Side-chain changes in a minibinder against a halobacterial GrpB family protein

The starting design is a 63-residue minibinder with three helices and a short tail, modelled against a GrpB family protein from Halobacteria. The target sequence may be just one domain of that protein.

Target: MSETPIKVVEYNPNWPNQFKSERQRLTTVLNEYTARIEHIGSTAVEGLRAKPIIDITAVVTDLNGLWGDIDKLSAGFGYELSHIPSNWLFLQRTEDSGQSYNLHLIKESSNQWKDDLLFREYLRSYPDVRNEYATVKQEAAESHPNNITEYNAAKNDFCASVLERAKDDDSIQISTRES

Starting binder: SAEERAREARRRNRALLEGFEEGMREFKDDPEKVDEIFEIFFAKMRELKKEFPFEFAEYKNRR

Structure prediction before any mutation:
């Protein structure tokens, strides 16, 4: 629930490197509790305009052990627990430069992280669909410039359609054997 | 009103987080209790989502 005006910006080619740097930091805490740490969301799709927030999914194999070390994410890394969605933990960090990160700690047994990767891969594979999504996001931001809930709701049907198509497309595979 | 619902949803989220963190702090050295606390608070969030479906909808924040 954002109090800040919604801002959709052009793709920033530095986003992949910012993710890689943050993954390296997160690995120092999360390595023994996670199977993979993935760049997800619109900033993970080259050429896609997005809110400039890097979304990260850590696929958790040992949630209990991770929780025993959770203070390392807060004290040294600046993450704060924001929300407990069903089946995962949502943490947020904004660095001094203003770059924001959303960290999603999702159980490996949950299908939610696989859906996020399928969505990402579909948009990476089909530039015309990626460009359609850019239009959908721009229209949603124009219609709901200060209401993150309504912005997200305006994109919901498009995103659900993309995920359904990705699940039915045999050429779209997620790298469950390699991260 | 929509504003009142959003404010209430934020208040309920904060209360839920505070309870979660308190329980985790109290039982941090008891793995079975930690697992139980996760399940209890995941269930509490499922119930809150039924009451505040728009406000707690997981609208592709990951997308």
């Amino acid at each position: 629930m954002s109090e800040t005006p919604i801002k959709v910006v052009e793709y920033n080619p530095n986003w992949p490197n910012q993710f890689k740097s943050e993954r390296q930091r997160l690995t120092t805490v999360l390595n023994e509790y996670t199977a993979r740490i993935e760049h997800i969301g619109s900033t993970a799709v080259e050429g896609l305009r997005a809110k400039p927030i890097i979304d990260i999914t850590a696929v958790v194999t040992d949630l209990n052990g991770l929780w025993g070390d959770i203070d390392k994410l807060s004290a040294g890394f600046g993450y704060e627990l924001s929300h407990i969605p069903s089946n995962w933990l949502f943490l947020q960090r904004t660095e001094d430069s203003g770059q924001s990160y959303n960290l999603h700690l999702i159980k490996e047994s949950s299908n939610q992280w696989k859906d996020d990767l399928l969505f990402r891969e579909y948009l990476r594979s089909y530039p015309d669909v990626r460009n359609e999504y850019a239009t959908v996001k721009q229209e949603a931001a124009e219609s709901h410039p200060n209401n993150i809930t309504e912005y997200n709701a305006a994109k919901n049907d498009f995103c659900a359609s993309v995920l359904e198509r990705a699940k039915d497309d045999d050429s779209i595979q997620i790298s469950t054997r390699e991260s | 009103s929509a504003e009142e619902r959003a404010r209430e949803a934020r208040r309920r989220n904060r209360a839920l987080l505070e309870g979660f963190e308190e329980g985790m702090r109290e039982f941090k050295d008891d793995p079975e209790k930690v697992d139980e606390i996760f399940e209890i608070f995941f269930a509490k969030m499922r119930e809150l989502k039924k009451e505040f479906p728009f406000e707690f909808a997981e609208y592709k924040n990951r997308r």

The binder's first two helices lie against a largely hydrophobic patch formed by target L63, W67, L81, I84 and L89, and beside the target's I84–N87 loop. The third helix runs past target H83 and T149, and the tail reaches toward target S42, D116 and Y133. All structures here are predicted, and every verdict on binding is computed from them, not measured. Each round mutates the best design so far, which I call the template.

If R46M is introduced in the first round, the predicted verdict is weaker binding. Binder R46, on helix 2, rests against target S86, whereas the methionine variant cannot be placed reliably on the target. Methionine keeps a long chain but has no charged, hydrogen-bonding tip, which may matter beside a polar loop. The starting design remains the template.

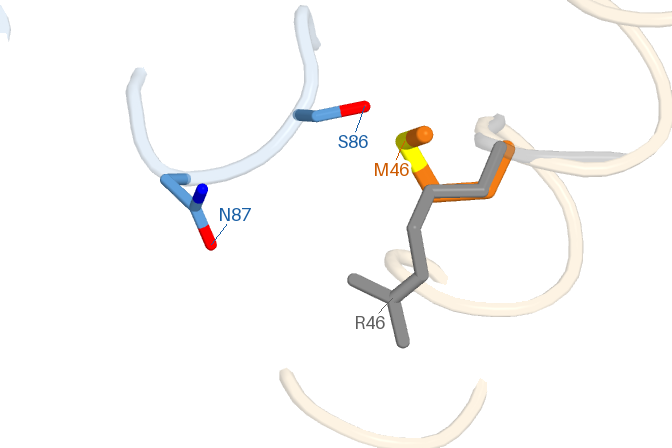
R46M near target S86 and N87, with the variant laid onto the earlier design's pose; in the close-ups the old side chain is gray, the new one orange and target residues blue. Dashes in these pictures mark polar contacts in a single prediction; the discussion ignores those that don't recur across predictions.

Once F42T/N61Q is considered, binding is expected to decrease. Binder F42 sits among target L63, I84, N87 and W88, and N61 in the tail hydrogen-bonds to target N152. The variant has no dependable binding mode. Threonine would fill much less of the ring's space and glutamine would shift the amide outward, but either could be responsible, and neither is kept.

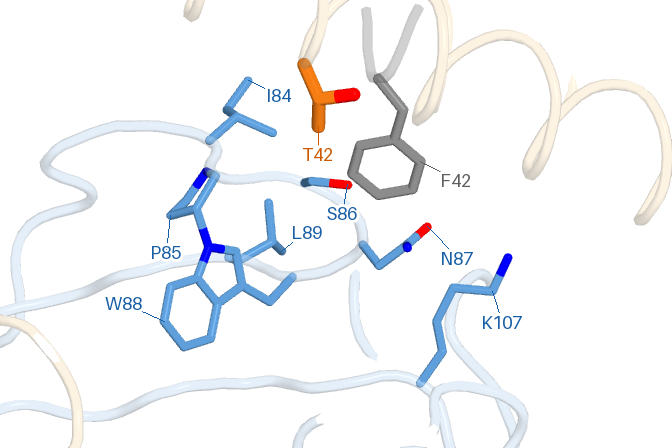
F42T with target residues I84 through L89 and K107.

For F20H/R62M, the predicted strength of binding shrinks sharply. Binder F20, on helix 1, contacts target W67, L81 and I84, while R62 lies along target I40, W88 and H104 and forms a salt bridge with D116. The pair puts a polar ring on a greasy surface and removes that bridge. The model finds no clear placement, and the two effects cannot be separated.

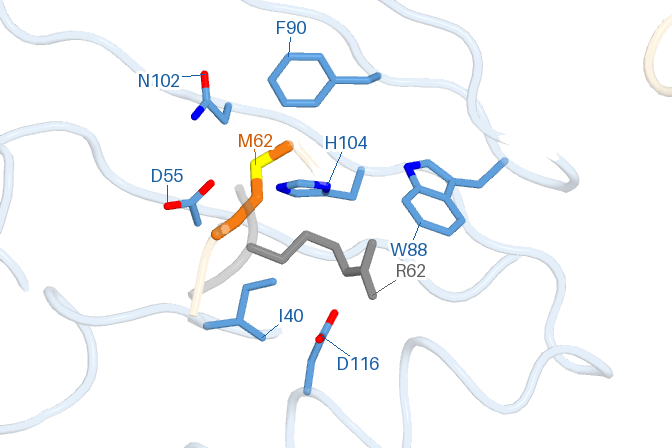
R62M among target I40, D55, W88, F90, N102, H104 and D116.

In the presence of M24R/M45L, modelled binding appears greatly diminished. Binder M24 leans on target W67, and M45 spans target H83, I84 and P85. Arginine brings a charge to a nonpolar contact, while branched leucine is shorter and less adaptable than methionine. Either might explain why the complex becomes uncertain, and the template is unchanged.

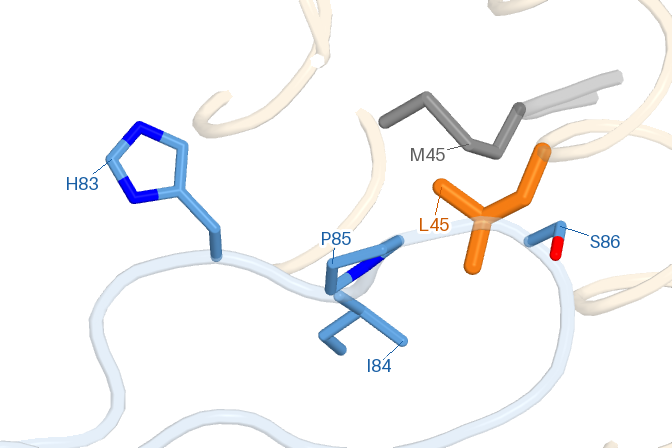
M45L beside target H83, I84, P85 and S86.

The complex bearing F42W/R63F is predicted to be tighter than the template's. Binder W42 keeps the contacts with target L63, I84 and N87, reaches S86 and K107, and hydrogen-bonds to the backbone of P85 and W88. A larger ring with a polar NH seems well suited to a hydrophobic site edged by loop backbone.

At the binder's C-terminus, F63 gives up the arginine's salt bridge to target D116 and the backbone bond to S42. It still touches target F119, adds C159 and keeps the backbone bond to Y133. Elsewhere, binder R46 gains a hydrogen bond to target S86, and binder E39 loses its salt bridge to target K107. The credit belongs to the pair, which goes into the template.

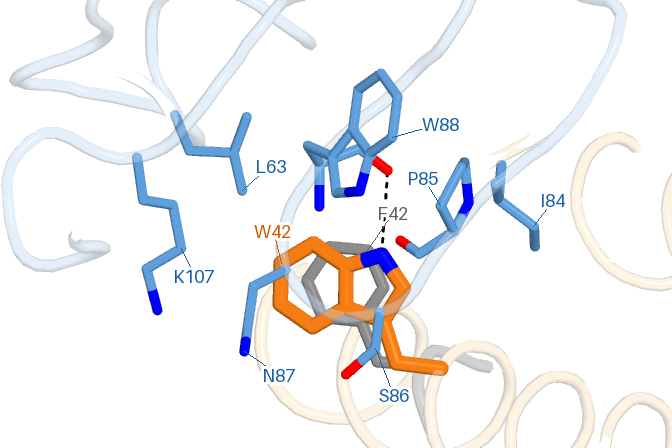
F42W with target L63, I84 through W88, and K107.

If L17T/F54D is introduced, the prediction is a large loss of binding. Binder L17 covers the target stretch from L81 to I84, and F54 on helix 3 contacts target T149, E150 and A153. Both replacements are smaller and more polar, and aspartate could also be repelled by target E150. With no trustworthy structure for the variant, the blame stays unassigned and both are dropped.

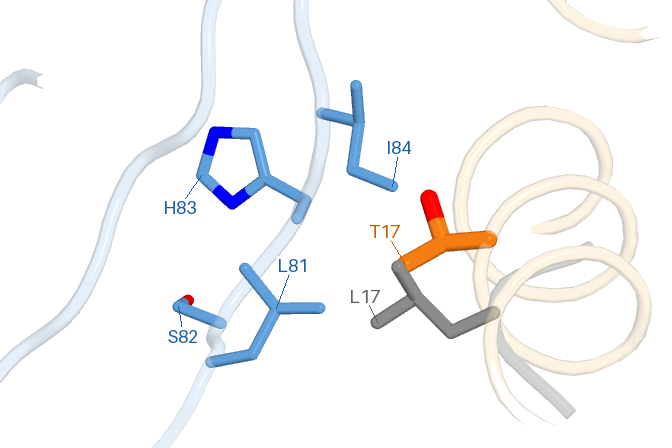
L17T against target L81, S82, H83 and I84.

Once M24A is considered, binding is expected to fall far below the template's. The methionine's contact with target W67 is out of reach for a methyl group, and the binder no longer settles into a definite position. This single mutation suggests that covering W67 with a long nonpolar chain matters, which also fits the earlier result involving M24R. Methionine stays.

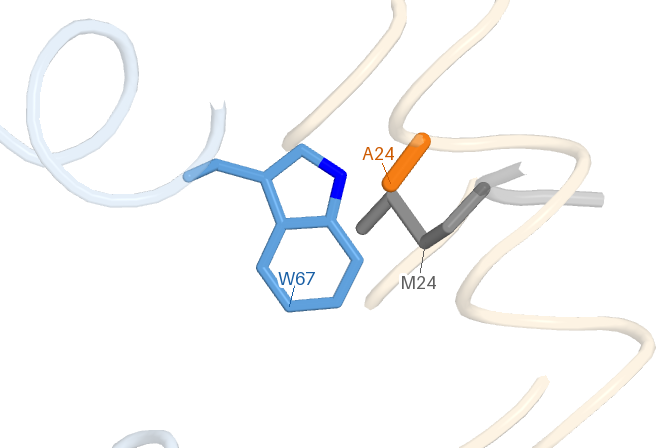
M24A next to target W67.

For K60T, the predicted strength of binding grows. Binder K60, at the end of helix 3, only grazes target W88, whereas threonine sits against both W88 and P85. A compact, branched side chain probably fits these rings better than a long charged one. Binder M45 also regains a contact with target H83, though binder F54 slips away from target T149 and A153. T60 is carried forward.

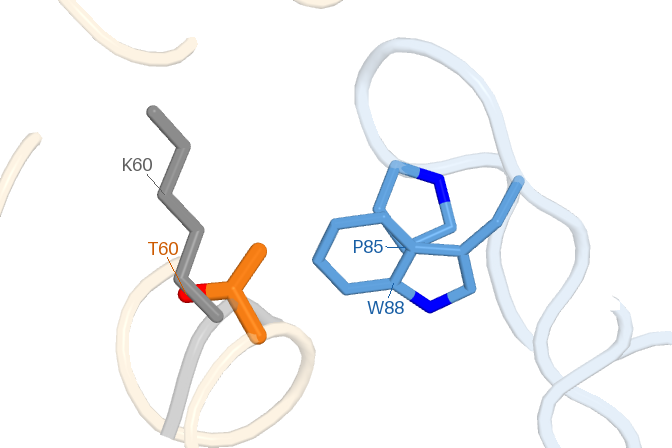
K60T beside target P85 and W88.

In the presence of F56L, modelled binding appears enhanced. Binder F56 lies against target H83, and leucine makes only light contact there. Binder L16 and R62 also lose touch with target I84 and I106, respectively, so the contacts do not explain the gain. Leucine may simply sit more comfortably in helix 3. It joins the template.

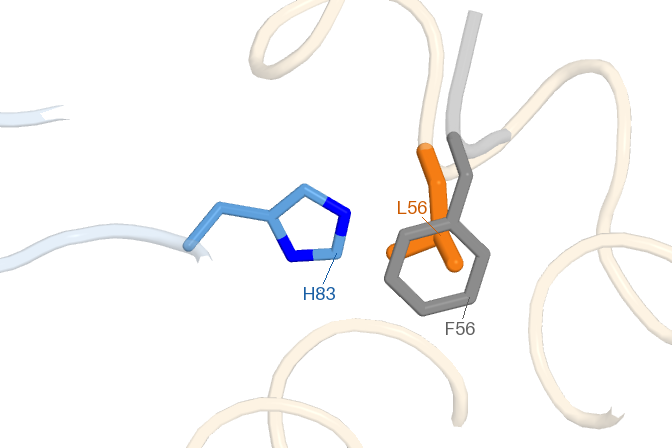
F56L next to target H83.

The complex bearing F20Y/E21F is predicted to be much looser than the template's. Binder F20 occupies the patch of target W67, L81 and I84, with E21 next to L81. Tyrosine may push a hydroxyl into nonpolar surroundings, and a second ring at 21 may crowd the same spot. No convincing complex emerges to tell these possibilities apart, so neither mutation is kept.

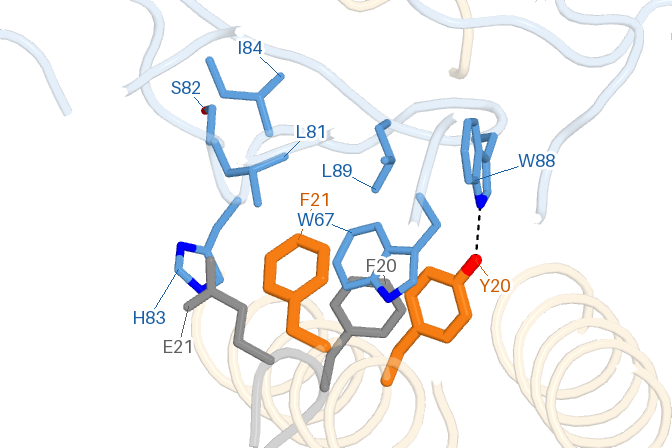
F20Y/E21F with target W67, L81 through I84, W88 and L89.

If E58N is introduced, the computed verdict is a severe impairment. Binder E58 merely brushes target I148 and N152, while asparagine rests on I148 and hydrogen-bonds to N152. That looks like progress, so the contacts cannot account for the result. The lost negative charge or asparagine's poorer fit to a helix could be involved, but that is conjecture. Glutamate stays.

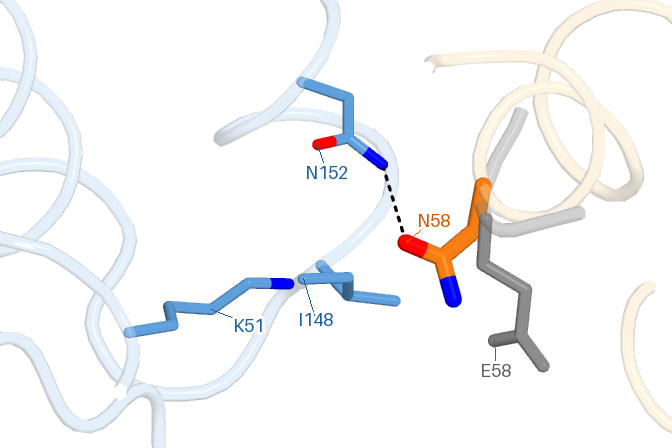
E58N near target K51, I148 and N152.

Once R46K is considered, binding is expected to decrease. In this template, binder R46 both touches and hydrogen-bonds to target S86, whereas lysine holds no consistent contact with the target. Positive charge alone does not seem to suffice. Together with R46M, this points to the reach and broad hydrogen-bonding head of arginine, which is retained.

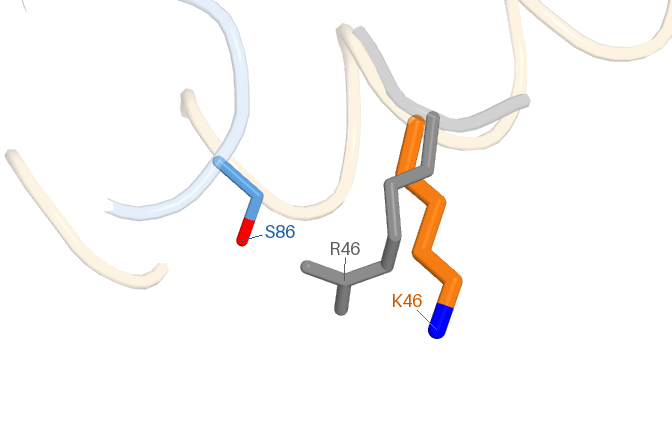
R46K next to target S86.

For L56A, the predicted strength of binding drops steeply. Binder L56 has only a light contact with target H83, and alanine has no lasting one. The penalty is larger than so small a contact would suggest, so leucine may also support the binder's own packing. Of the three side chains tried here, the medium-sized one fares best, and it stays.

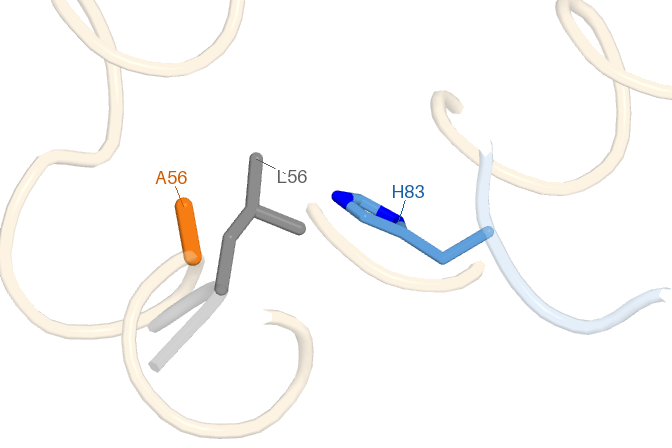
L56A next to target H83.

In the presence of F20L, modelled binding appears strongly diminished. The phenylalanine bridges target W67, L81 and I84, and with leucine the binder's placement becomes unreliable. Since this mutation comes alone, it suggests that hydrophobicity is not enough and that the site wants a broad, flat, nonpolar ring. The histidine and tyrosine variants agree with that reading, although each carried a second mutation. F20 is retained.

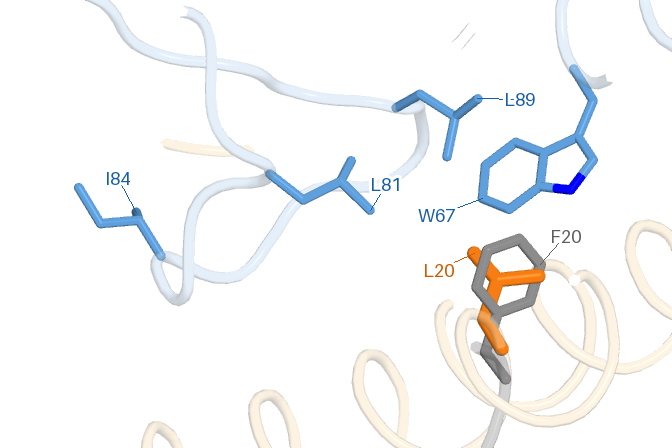
F20L among target W67, L81, I84 and L89.

The complex bearing F54E/R62P is predicted to be tighter than the template's. Binder F54 by now only skims target T149, and glutamate likewise skims T149 and A153. The larger change is in the tail. Binder R62 lies along target I40, W88 and H104, bonds to the backbone of Q112 and pairs with D116. Proline keeps I40, trades the rest for G41 and D55, and forms a backbone-to-backbone hydrogen bond with target S42.

Proline's rigidity may hold the tail in a shape that suits this loop. Meanwhile binder V34 moves from target N64 to W67, binder E55 meets target T149, and binder T60 trades target P85 for F90. Neither mutation is tested alone, and both enter the template. In hindsight, losing the ring at 54 or the salt bridge at 62 need not be costly in itself.

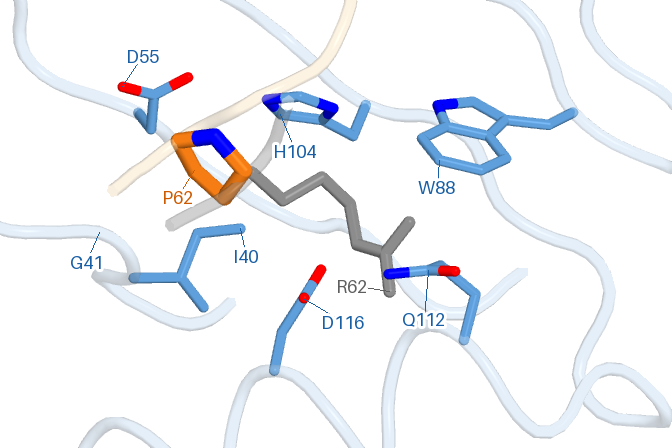
R62P with target I40, G41, D55, W88, H104, Q112 and D116.

If E55R is introduced, the predicted outcome is much weaker binding. Binder E55 rests on target T149, which arginine hardly reaches. The effects spread, as binder D35 loses its hydrogen bond to target N64 and binder T60 leaves target F90, despite some new contacts on helix 1. Reversing the charge may disturb how the binder is seated, so glutamate stays.

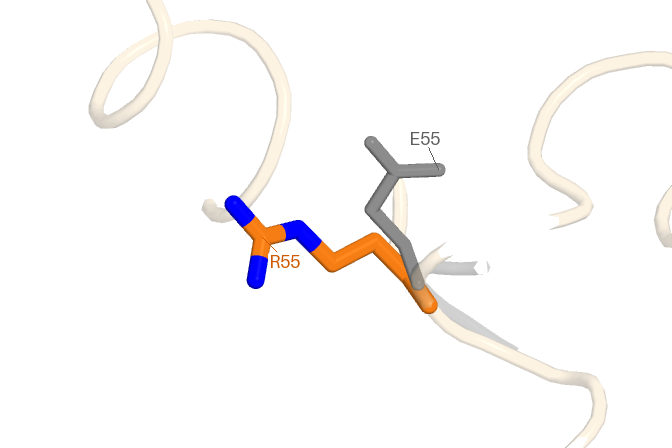
E55R, with the old binder laid onto the new pose and no target residue close enough to be drawn.

Once P31Y is considered, binding is expected to decrease markedly. Binder P31, at the start of helix 2, hydrogen-bonds through its backbone to target N64. Tyrosine rests against N64 without that bond. Binder D35 loses its own bond to N64, and binder F38 and W42 both lose target L63. A few contacts appear elsewhere, but proline seems to position this helix in a way the bulky ring cannot, and it is retained.

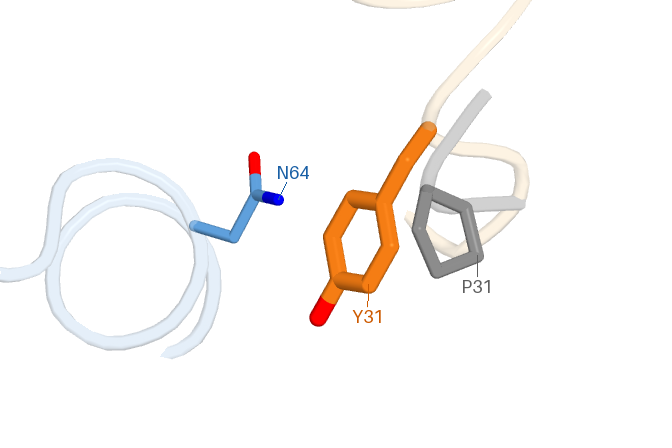
P31Y next to target N64.

For F38M/E55Y, the predicted strength of binding shrinks substantially. Binder F38 sits among target L63, W67 and L89, and E55 touches target T149. Methionine replaces a rigid ring with a flexible chain, and tyrosine replaces an acid with a bulky neutral group. The modelled arrangement is too uncertain to show which matters, and both are discarded.

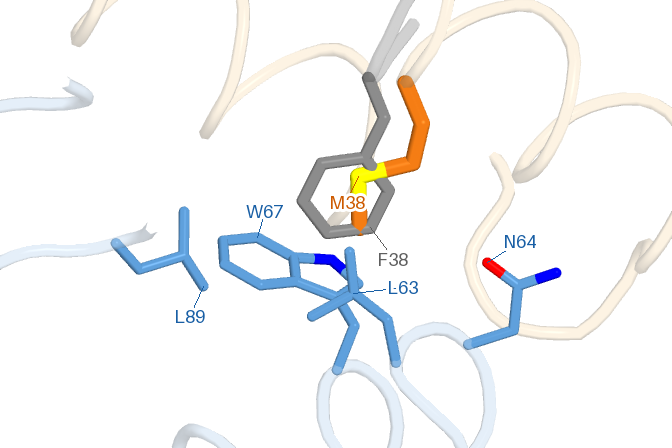
F38M among target L63, N64, W67 and L89.

The best design overall is the starting binder with F42W/F54E/F56L/K60T/R62P/R63F. It is predicted to bind far better than the start, and its interface is modelled with confidence.

Final binder: SAEERAREARRRNRALLEGFEEGMREFKDDPEKVDEIFEIFWAKMRELKKEFPEELAEYTNPF

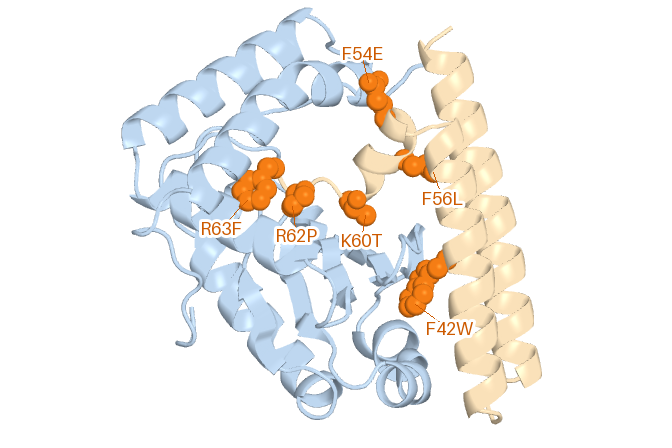
The whole final complex, with the target pale blue, the binder pale orange and the side chains that differ from the start as orange spheres.

The predictions favor a well-covered hydrophobic patch around target L63, W67, L81, I84 and L89. Single mutations support phenylalanine at binder position 20 and a long nonpolar chain at 24. Binder L17, F38 and M45 also carry this interface, though they were changed only in pairs. At 42, the favored design has tryptophan, which combines bulk with hydrogen bonding to the target's loop backbone.

Around that core, the predictions favor binder P31 and D35 at target N64, arginine at 46 for target S86, leucine at 56 by target H83, and threonine at 60 against target W88 and F90. Glutamate is preferred at binder positions 55 and 58. In the tail, binder P62 follows the target's I40–S42 stretch and F63 lies against target F119, R120, L123 and Y133, though each arrived with a partner mutation. What the predictions discourage is shrinking the core side chains or making them polar, replacing R46 even with lysine, reversing the charge at 55, and putting a bulky ring at 31.